The target is a DUF4325 domain-containing protein from an unclassified Rhizobium, possibly one domain of it.

Target sequence: MVKKISILDITGTPIWVSAADGQKVFDAISAALLAGEKVTLSFKGRERVITAFLNVVIGQLYAGRIPEEALANDLTYVDLGDGDQAKIDLVVENAKRYFAARTPAIS

Starting antibody Fv, with heavy chain (HC) and light chain (LC) each numbered sequentially: VH: QVQLKQSGPGLVQPSQSLSITCTVSGFPLSLGDSHWVRQSPGKGLEWLGVIDDDGDTAYNTPFTSRLSINKDNSKSQVFFKMNSLQSNDTAIYYCARPKNIFEHGIKYWGQGTLVTVSA VL: DILLTQSPVILSVSPGERVSFSCRASQSIDSYLHWYQQRTNGSPRLLIKYANQLADGIPSRFSGSGSGTDFTLSINSVESEDIADYYCQQSYDMPYTFGAGTKLELK

The two are predicted to dock like this:
Amino acid sequence: MVKKISILDITGTPIWVSAADGQKVFDAISAALLAGEKVTLSFKGRERVITAFLNVVIGQLYAGRIPEEALANDLTYVDLGDGDQAKIDLVVENAKRYFAARTPAIS
Amino acid sequence: QVQLKQSGPGLVQPSQSLSITCTVSGFPLSLGDSHWVRQSPGKGLEWLGVIDDDGDTAYNTPFTSRLSINKDNSKSQVFFKMNSLQSNDTAIYYCARPKNIFEHGIKYWGQGTLVTVSA
Amino acid sequence: DILLTQSPVILSVSPGERVSFSCRASQSIDSYLHWYQQRTNGSPRLLIKYANQLADGIPSRFSGSGSGTDFTLSINSVESEDIADYYCQQSYDMPYTFGAGTKLELK
């Protein structure tokens, strides 16, 4: 089953800067992924977004609660505007690096 | 370690522009947010805006028409510009940054720039 | 905008006493509340992040509690170096907002 989540429908604004709005989107994504659903996250209607918002929405997904294979295979981004994919990639890479640094390596 | 160094104090005439440069060391400017906060006797601590790691901004609503935040990653500098200053804009202006991309608590603060708008 | 109301305006205590600072939010902000100390002529100093987490380098006599709308900063044994103004700040939504502060002074 594929669940489409519209960021705009949850935030009610094309200006994506609020942690409160980001948390609502994160909660919807995480609940669906933990239920075993595939998620399509739509960026339609975005006029502005900052990485602080996407850290709440997307970056937090990598904190370890959600299986890595679900994040890799079951989460897809659609309706991206100019620069959105690059910003998502930056957020995901920085989140993965941050959470990996919390695990000691023994060689 | 991380240091935020601001350009010095300023005396500004009414209706003119304010510019402050924040030079960041010990932390990549391209990684994470840079905030601006001012402090005045009348309004206390007041968040003005933010520029993120790839240059997008968000401003507090009263300042949207006259505030511009920019940065130059190669110089490790954040630039604050505010137009049309009035006497109630007299304040200490701070640049400030969280410790990392996930923390909202603002760990690193500049020394502050006292800006006086003459009456 | 989310209003943060701090009380009291001034706290006067003797060295060694326990003191508590109150911050009340105009709506639930979950745990997105941070506490700062500001000494005369100094920049704000982060004490407590996310309501109850001690920031790096902050003495263990400082602690924070609360969630939702009611938050407390405590110093379990006041020292002379603690003479300062104390501010709460929310990051639940932009614009970030600060309380008006509580002044701590020695009797």
């Amino acid at each position: 089953m594929v669940k489409k989540i519209s960021i705009l429908d949850i935030t009610g604004t094309p200006i994506w800067v609020s942690a409160a709005d980001g948390q609502k989107v994160f909660d919807a994504i995480s609940a669906a992924l933990l239920a075993g659903e595939k998620v399509t996250l739509s960026f339609k209607g975005r006029e502005r977004v900052i990485t602080a918002f996407l850290n709440v929405v997307i970056g937090q997904l990598y904190a370890g609660r959600i299986p890595e294979e679900a994040l890799a295979n079951d989460l897809t981004y659609v309706d991206l505007g100019d620069g959105d994919q690059a910003k998502i990639d930056l957020v995901v890479e920085n989140a993965k690096r941050y959470f990996a640094a919390r695990t000691p390596a023994i060689s | 370690q991380v240091q935020l160094k601001q350009s010095g104090p300023g005396l500004v005439q009414p209706s003119q522009s304010l510019s402050i440069t924040c030079t960041v060391s010990g932390f990549p400017l391209s990684l994470g947010d840079s905030h601006w906060v001012r402090q005045s006797p009348g309004k206390g601590l007041e968040w003005l805006g933010v520029i993120d790691d790839d240059g997008d901004t968000a401003y507090n609503t009263p300042f949207t028409s006259r505030l511009s935040i920019n940065k130059d990653n190669s110089k490790s500098q954040v630039f604050f510009k505010m137009n049309s200053l009035q006497s109630n804009d007299t304040a200490i202006y701070y640049c400030a940054r969280p410790k990392n991309i996930f923390e909202h608590g603002i760990k690193y603060w500049g020394q502050g720039t006292l800006v006086t708008v003459s009456a | 905008d989310i209003l943060l109301t701090q009380s009291p305006v001034i706290l006067s205590v003797s060295p060694g006493e326990r003191v508590s600072f109150s911050c009340r939010a105009s709506q639930s902000i979950d745990s997105y509340l941070h506490w700062y100390q500001q000494r005369t002529n100094g920049s704000p100093r982060l004490l407590i992040k996310y309501a109850n987490q001690l920031a790096d380098g902050i003495p263990s006599r400082f602690s924070g509690s609360g969630s939702g709308t009611d938050f407390t900063l405590s110093i379990n044994s006041v020292e002379s170096e603690d003479i300062a103004d104390y501010y709460c700040q929310q990051s639940y939504d932009m614009p970030y907002t600060f309380g008006a502060g509580t002044k701590l002074e020695l009797k």

All structures and binding effects described here are computed predictions, not measurements.

With F to N at HC position 102 in round 1, the binder is expected to bind much more tightly. In CDR-H3, the phenyl ring lies against target N55, G59, A95, Y98 and F99. Asparagine keeps only the Y98 packing but hydrogen-bonds to N55, and neighboring HC E103 gains a hydrogen bond to target Y98. These polar bonds may be worth more than a rigid ring that fits imperfectly. The variant becomes the running best.

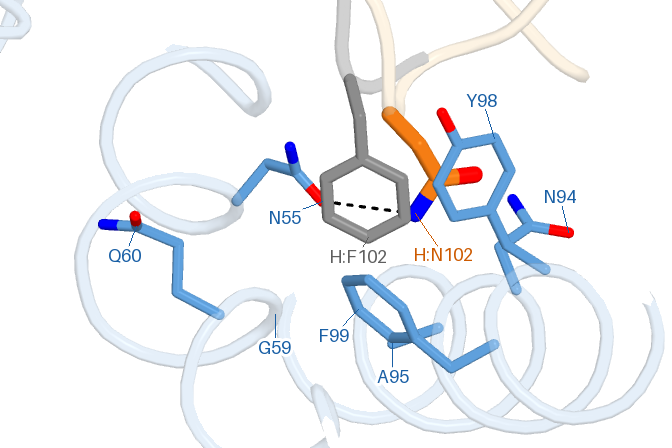
F to N at HC position 102 near target N55, Y98 and F99, with the old side chain gray, the new one orange and target residues blue. Here and below, any dashes link polar atoms that lie close in one sampled model; the text counts only contacts that most of the models share.

In round 2, D to N at HC position 33 and N to L at HC position 102 make the binder far inferior to the running best in predicted binding. HC N33 packs more closely on target A52, while leucine trades the N55 hydrogen bond for contact with target Q60 and F99. The pose shifts and HC I101 also loses its backbone bond to N55, so losing this anchor may explain the drop.

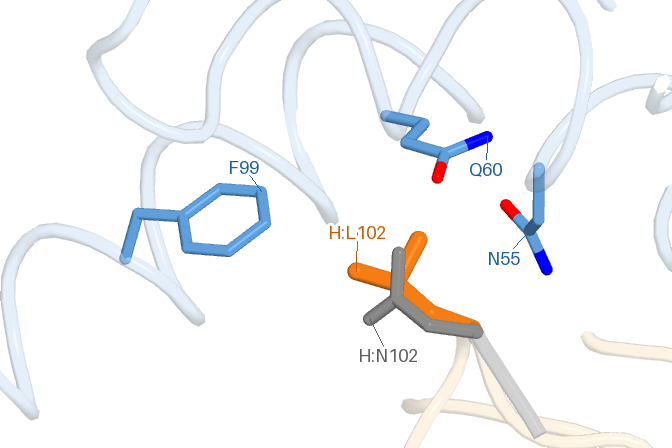
N to L at HC position 102 near target N55, Q60 and F99, with the old binder laid onto the new pose.

Round 3 pairs A to F at HC position 58 with N to I at HC position 100, which is predicted to be strongly unfavorable for binding. Phenylalanine meets target V17 as alanine does, and isoleucine firms up a marginal contact with target Y98. However, the binder shifts, and the hydrogen bonds from HC N102 and E103 disappear. The added bulk may displace these useful partners.

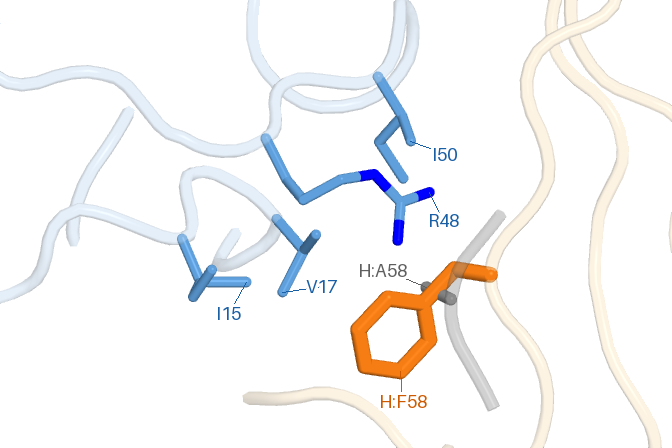
A to F at HC position 58 near target V17, R48 and I50.

Under I to E at HC position 101 and Y to L at LC position 92 in round 4, modelled binding is much worse. In the running best, the isoleucine lies against target L90, V91 and N94, and the CDR-L3 tyrosine against target A20. The variant has no reliable pose to inspect. A carboxylate would plausibly suit that largely nonpolar patch poorly, but the two effects cannot be separated.

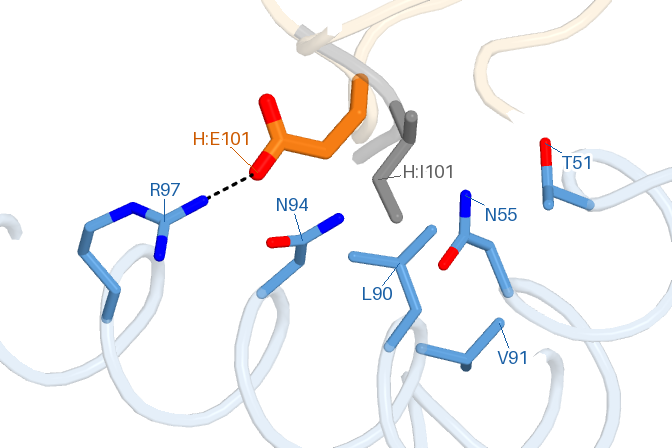
I to E at HC position 101 near target L90, V91 and N94.

Upon Y to P at LC position 92 in round 5, the complex is predicted to form far less readily. The backbone hydrogen bonds to target A19 and A20 give way to a bond with S18, and the shifted binder loses the salt bridge between HC D52 and target K87. Proline lacks an amide hydrogen and constrains the loop, which probably disrupts the backbone pairing.

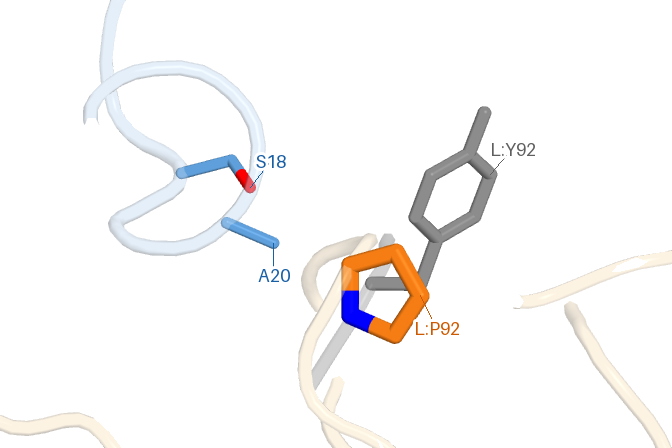
Y to P at LC position 92 near target S18 and A20, with the old binder laid onto the new pose.

The round 6 variant, Y to F at LC position 92, is expected to bind about as well as the running best. Both the backbone bonds and the packing on target A20 survive, suggesting that the hydroxyl contributes little. The running best keeps tyrosine.

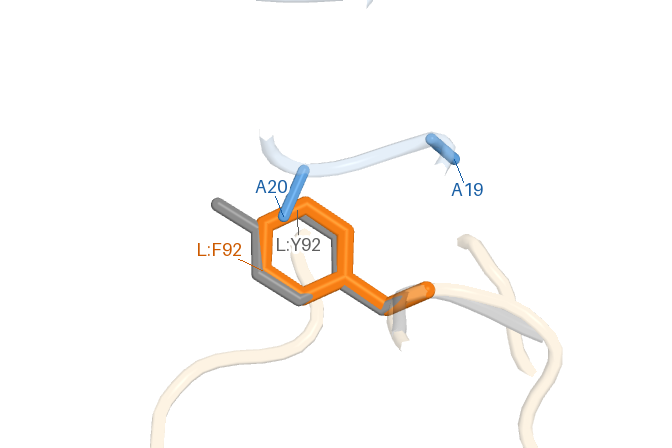
Y to F at LC position 92 beside target A19 and A20.

With N to F at HC position 102 and H to F at HC position 104 in round 7, the binder is expected to bind much less tightly. HC F102 spreads across target N55, G59, Q60, Y98 and F99 without asparagine's hydrogen bond. HC F104 presses on target A19, A52 and V56, which histidine only grazes, and the pose moves. Round 1 suggests that restoring F102 accounts for at least part of the loss.

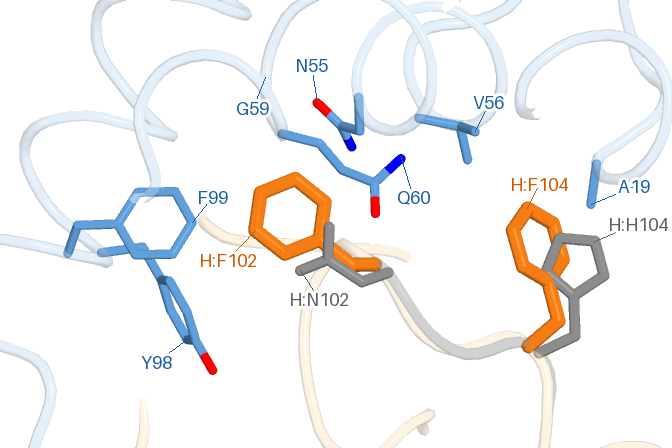
N to F at HC position 102 and H to F at HC position 104 near target A19, N55, V56 and Y98, with the old binder laid onto the new pose.

In round 8, D to L at HC position 33, S to T at LC position 91 and Y to G at LC position 92 are predicted to leave the binder far inferior to the running best. Leucine adds packing on target A52, and threonine, like serine, only brushes A19. Glycine keeps the backbone pairing and adds a bond to target S18, but has no side chain to cover A20. The hydrogen bonds from HC N102 and E103 also vanish, so the cost may extend beyond the substituted sites.

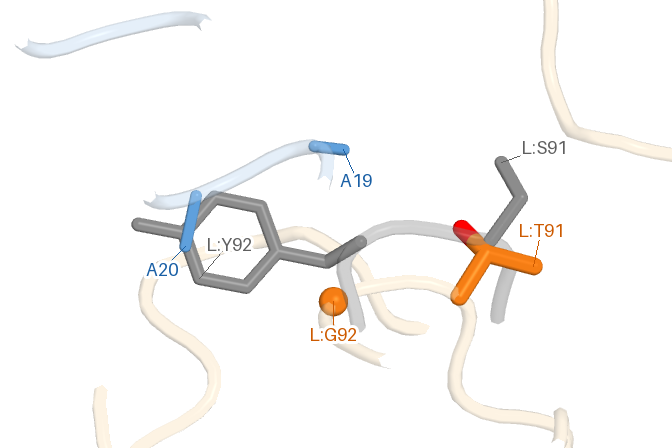
Y to G at LC position 92 and S to T at LC position 91 beside target A19 and A20.

Round 9 combines N to K at HC position 100, D to Y at LC position 30 and Y to R at LC position 32, and is computed to be strongly unfavorable for binding. Of the original residues, only LC Y32 in CDR-L1 engages firmly, packing on target A19 and hydrogen-bonding to Q23. No dependable pose emerges, so contacts cannot identify the cause.

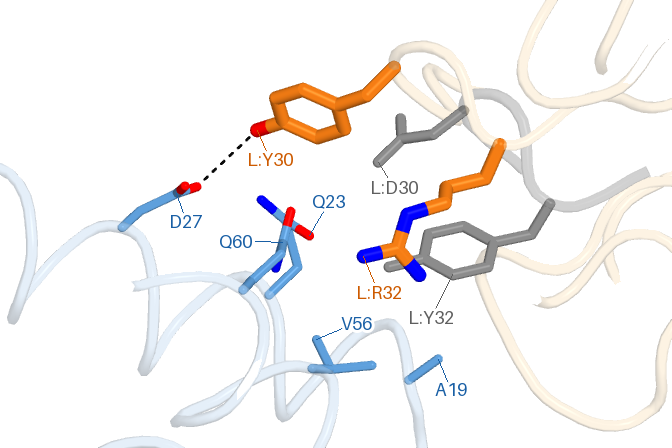
Y to R at LC position 32 and D to Y at LC position 30 near target A19, Q23 and D27.

Under D to Y at HC position 52 and D to E at HC position 53 in round 10, predicted binding is much worse. In CDR-H2, D52 hydrogen-bonds to target T51 and forms a salt bridge with K87. Tyrosine gives up both, packing on target I50 and A52 instead. The longer glutamate bonds to target T51, N55 and N94, but the pose shifts. These new bonds apparently cannot offset what is lost.

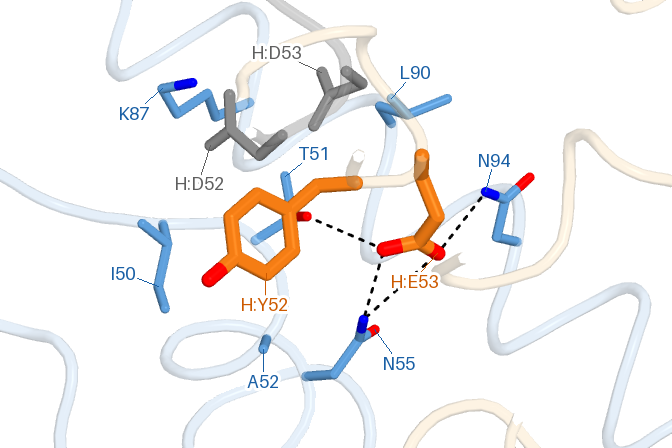
D to Y at HC position 52 and D to E at HC position 53 near target I50, T51, N55 and K87.

Upon D to G at HC position 56, I to W at HC position 101 and D to N at LC position 93 in round 11, the complex is expected to form far less readily. The pose is too uncertain to interpret. Glycine cannot keep the salt bridge to target K87, and tryptophan may be too large beside target L90 and N94. LC D93 has only slight contact to lose.

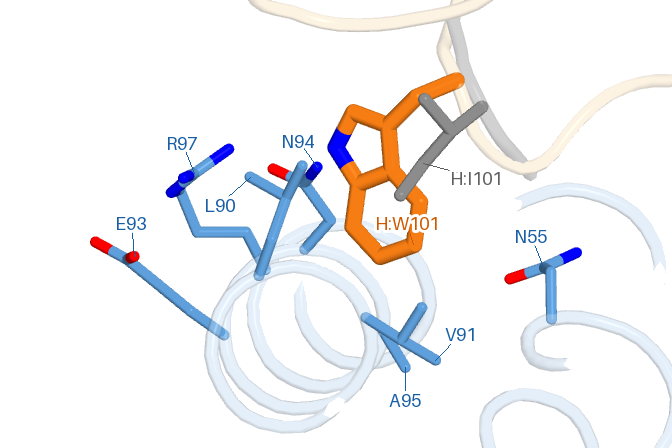
I to W at HC position 101 near target N55, L90 and N94, with the variant laid onto the earlier design's pose.

The round 12 variant, E to N at HC position 103, is predicted to bind far less avidly than the running best. Glutamate both packs on target Y98 and hydrogen-bonds to it, whereas asparagine makes no persistent target contact. As the only substitution, it shows that this position matters, probably through glutamate's reach, its charge or both.

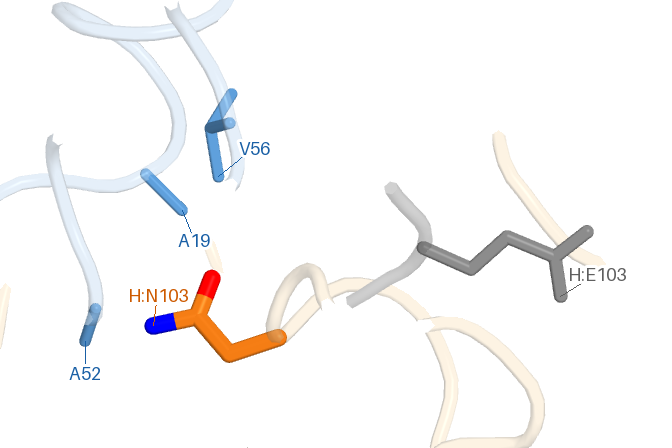
E to N at HC position 103 with target A19, A52 and V56, the old binder laid onto the new pose.

With I to L at HC position 101, Y to R at LC position 32 and Q to H at LC position 53 in round 13, the binder is expected to bind less tightly. Leucine keeps the backbone bond to target N55 and contact with L90 and N94, but not V91. Arginine reproduces tyrosine's contacts, and histidine drops a faint one with target R102. These small differences do not clearly explain the decline.

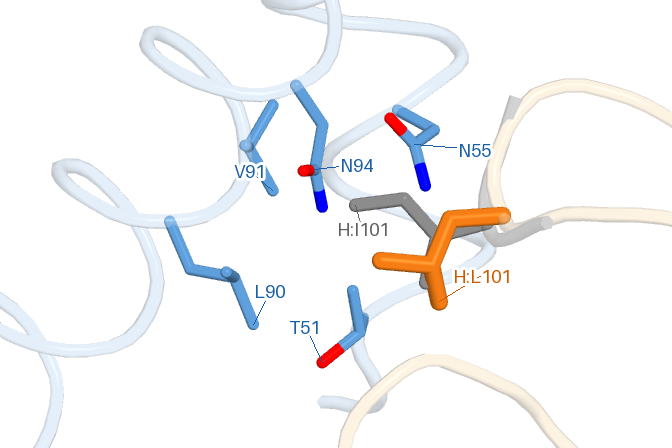
I to L at HC position 101 near target N55, L90, V91 and N94.

In round 14, M to L at LC position 94 makes the binder far inferior to the running best in modelled binding. Both side chains rest on target V17, and elsewhere packing on target T51 merely passes from HC D53 to HC I101. The contacts do not account for so large a loss, though methionine's unbranched shape may fit better.

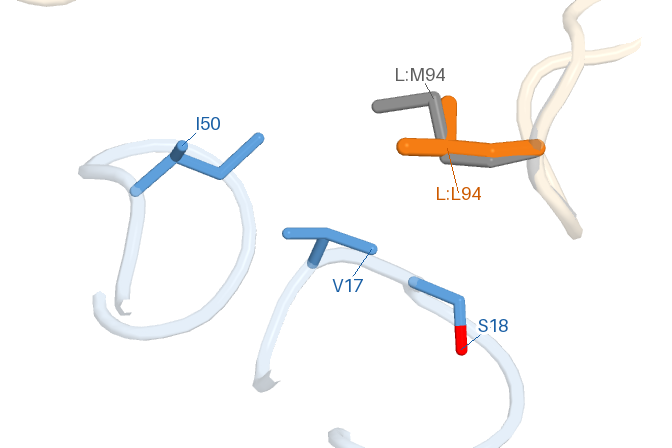
M to L at LC position 94 near target V17, S18 and I50.

Round 15 brings N to T at HC position 102 and Y to V at LC position 32, predicted to be strongly unfavorable for binding. The original residues hydrogen-bond to target N55 and Q23, respectively. Short, beta-branched replacements might reach neither partner, but without a trustworthy pose this remains conjecture.

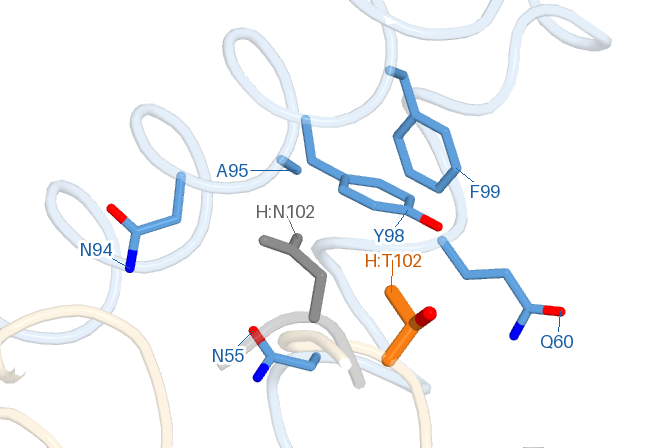
N to T at HC position 102 near target N55, Y98 and F99.

Under N to I at HC position 102 and Y to F at LC position 92 in round 16, computed binding is worse. Isoleucine touches target N55 and Y98 but cannot form asparagine's hydrogen bond, while phenylalanine preserves tyrosine's contacts. Since the LC substitution alone is about neutral in round 6, isoleucine is the likely cause.

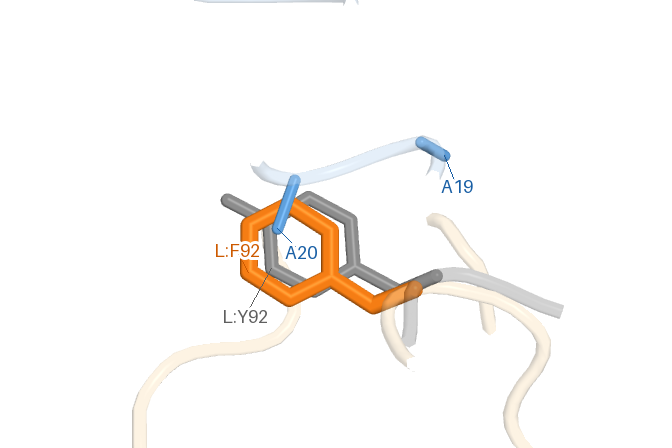
Y to F at LC position 92 next to target A19 and A20.

Upon D to S at HC position 54 and D to R at LC position 30 in round 17, the complex is predicted to form more readily. Serine replaces a salt bridge to target K87 with a hydrogen bond. Arginine packs on target Q23, which aspartate scarcely reaches, and forms a salt bridge with target D27. Matching that acidic residue is a plausible benefit, although neither substitution is tested alone. Both carry forward into the new running best.

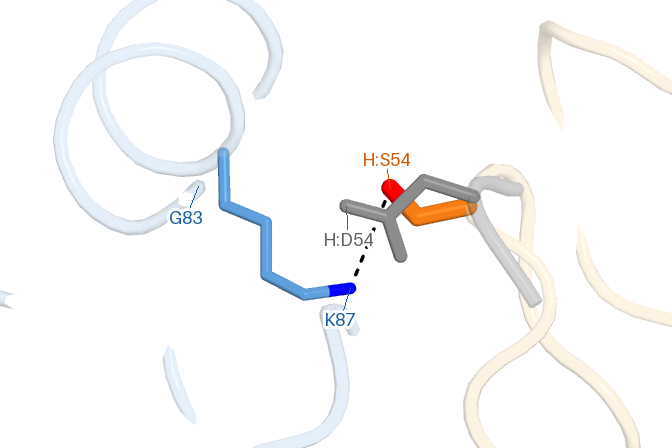
D to S at HC position 54 near target G83 and K87.

The round 18 variant, with D to P at HC position 53, I to M at HC position 101 and N to M at HC position 102, is predicted to bind more avidly than the running best. Proline loses a hydrogen bond to target T51 but still packs on T51 and L90. HC M101 keeps the backbone bond to target N55 and packs on N55, L90 and N94, leaving V91. HC M102 trades asparagine's hydrogen bond for broad contact with target N55, G59, Q60, A95, Y98 and F99. HC D33 takes over a T51 bond as HC D52 loses one, and HC N100 bonds to target N94. Flexible methionine may fill this surface more comfortably than a ring or branched chain, but the gain belongs to all three substitutions together, and all are kept.

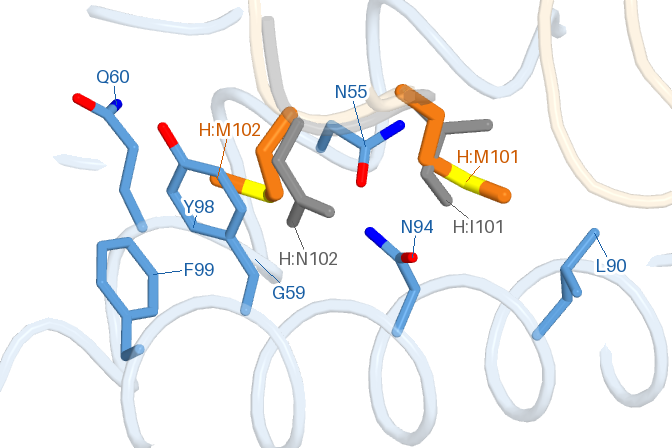
N to M at HC position 102 and I to M at HC position 101 near target N55, L90, N94, Y98 and F99.

This design is the overall best, predicted to bind far better than the starting antibody and with a confidently modelled interface: VH: QVQLKQSGPGLVQPSQSLSITCTVSGFPLSLGDSHWVRQSPGKGLEWLGVIDPSGDTAYNTPFTSRLSINKDNSKSQVFFKMNSLQSNDTAIYYCARPKNMMEHGIKYWGQGTLVTVSA VL: DILLTQSPVILSVSPGERVSFSCRASQSIRSYLHWYQQRTNGSPRLLIKYANQLADGIPSRFSGSGSGTDFTLSINSVESEDIADYYCQQSYDMPYTFGAGTKLELK

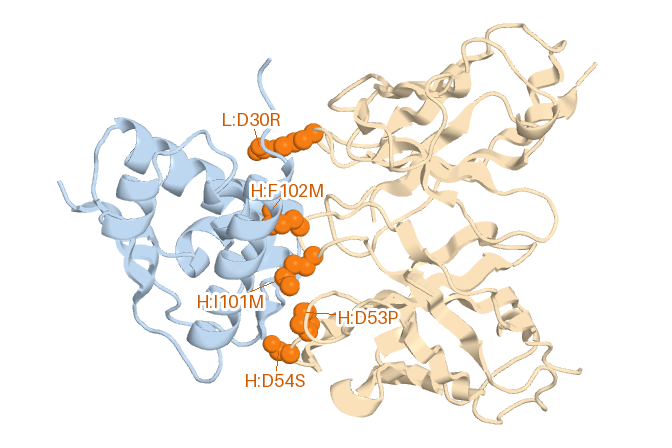
The whole final complex, with the target pale blue, the binder pale orange and side chains that differ from the start as orange spheres.

The predictions favor a CDR-H3 that fits closely against the target helices carrying N55 and L90 to F99. HC 101 suits isoleucine or methionine, with its backbone bonded to target N55. HC 102 suits hydrogen-bonding asparagine or, alongside HC P53 and M101, methionine. HC 103 favors glutamate against target Y98.

Around this core, the predictions favor acidic HC D52 and D56 facing target K87, with hydrogen-bond partners for target T51. Serine at HC 54 does well together with arginine at LC 30, which faces target D27. LC Y32 serves target A19 and Q23, LC 92 favors an aromatic residue with its backbone paired to target A19 and A20, and LC 94 favors methionine on target V17. LC K49 remains near the like-charged target R102, an untested possible liability.

The clearest choices to avoid are phenylalanine at HC 102, asparagine at HC 103, proline at LC 92 and leucine at LC 94. Branched residues at HC 102 and glutamate or tryptophan at HC 101 also fare poorly, though only in combinations. Added hydrophobic contact repeatedly comes with worse predicted binding when it shifts the pose and breaks existing polar bonds.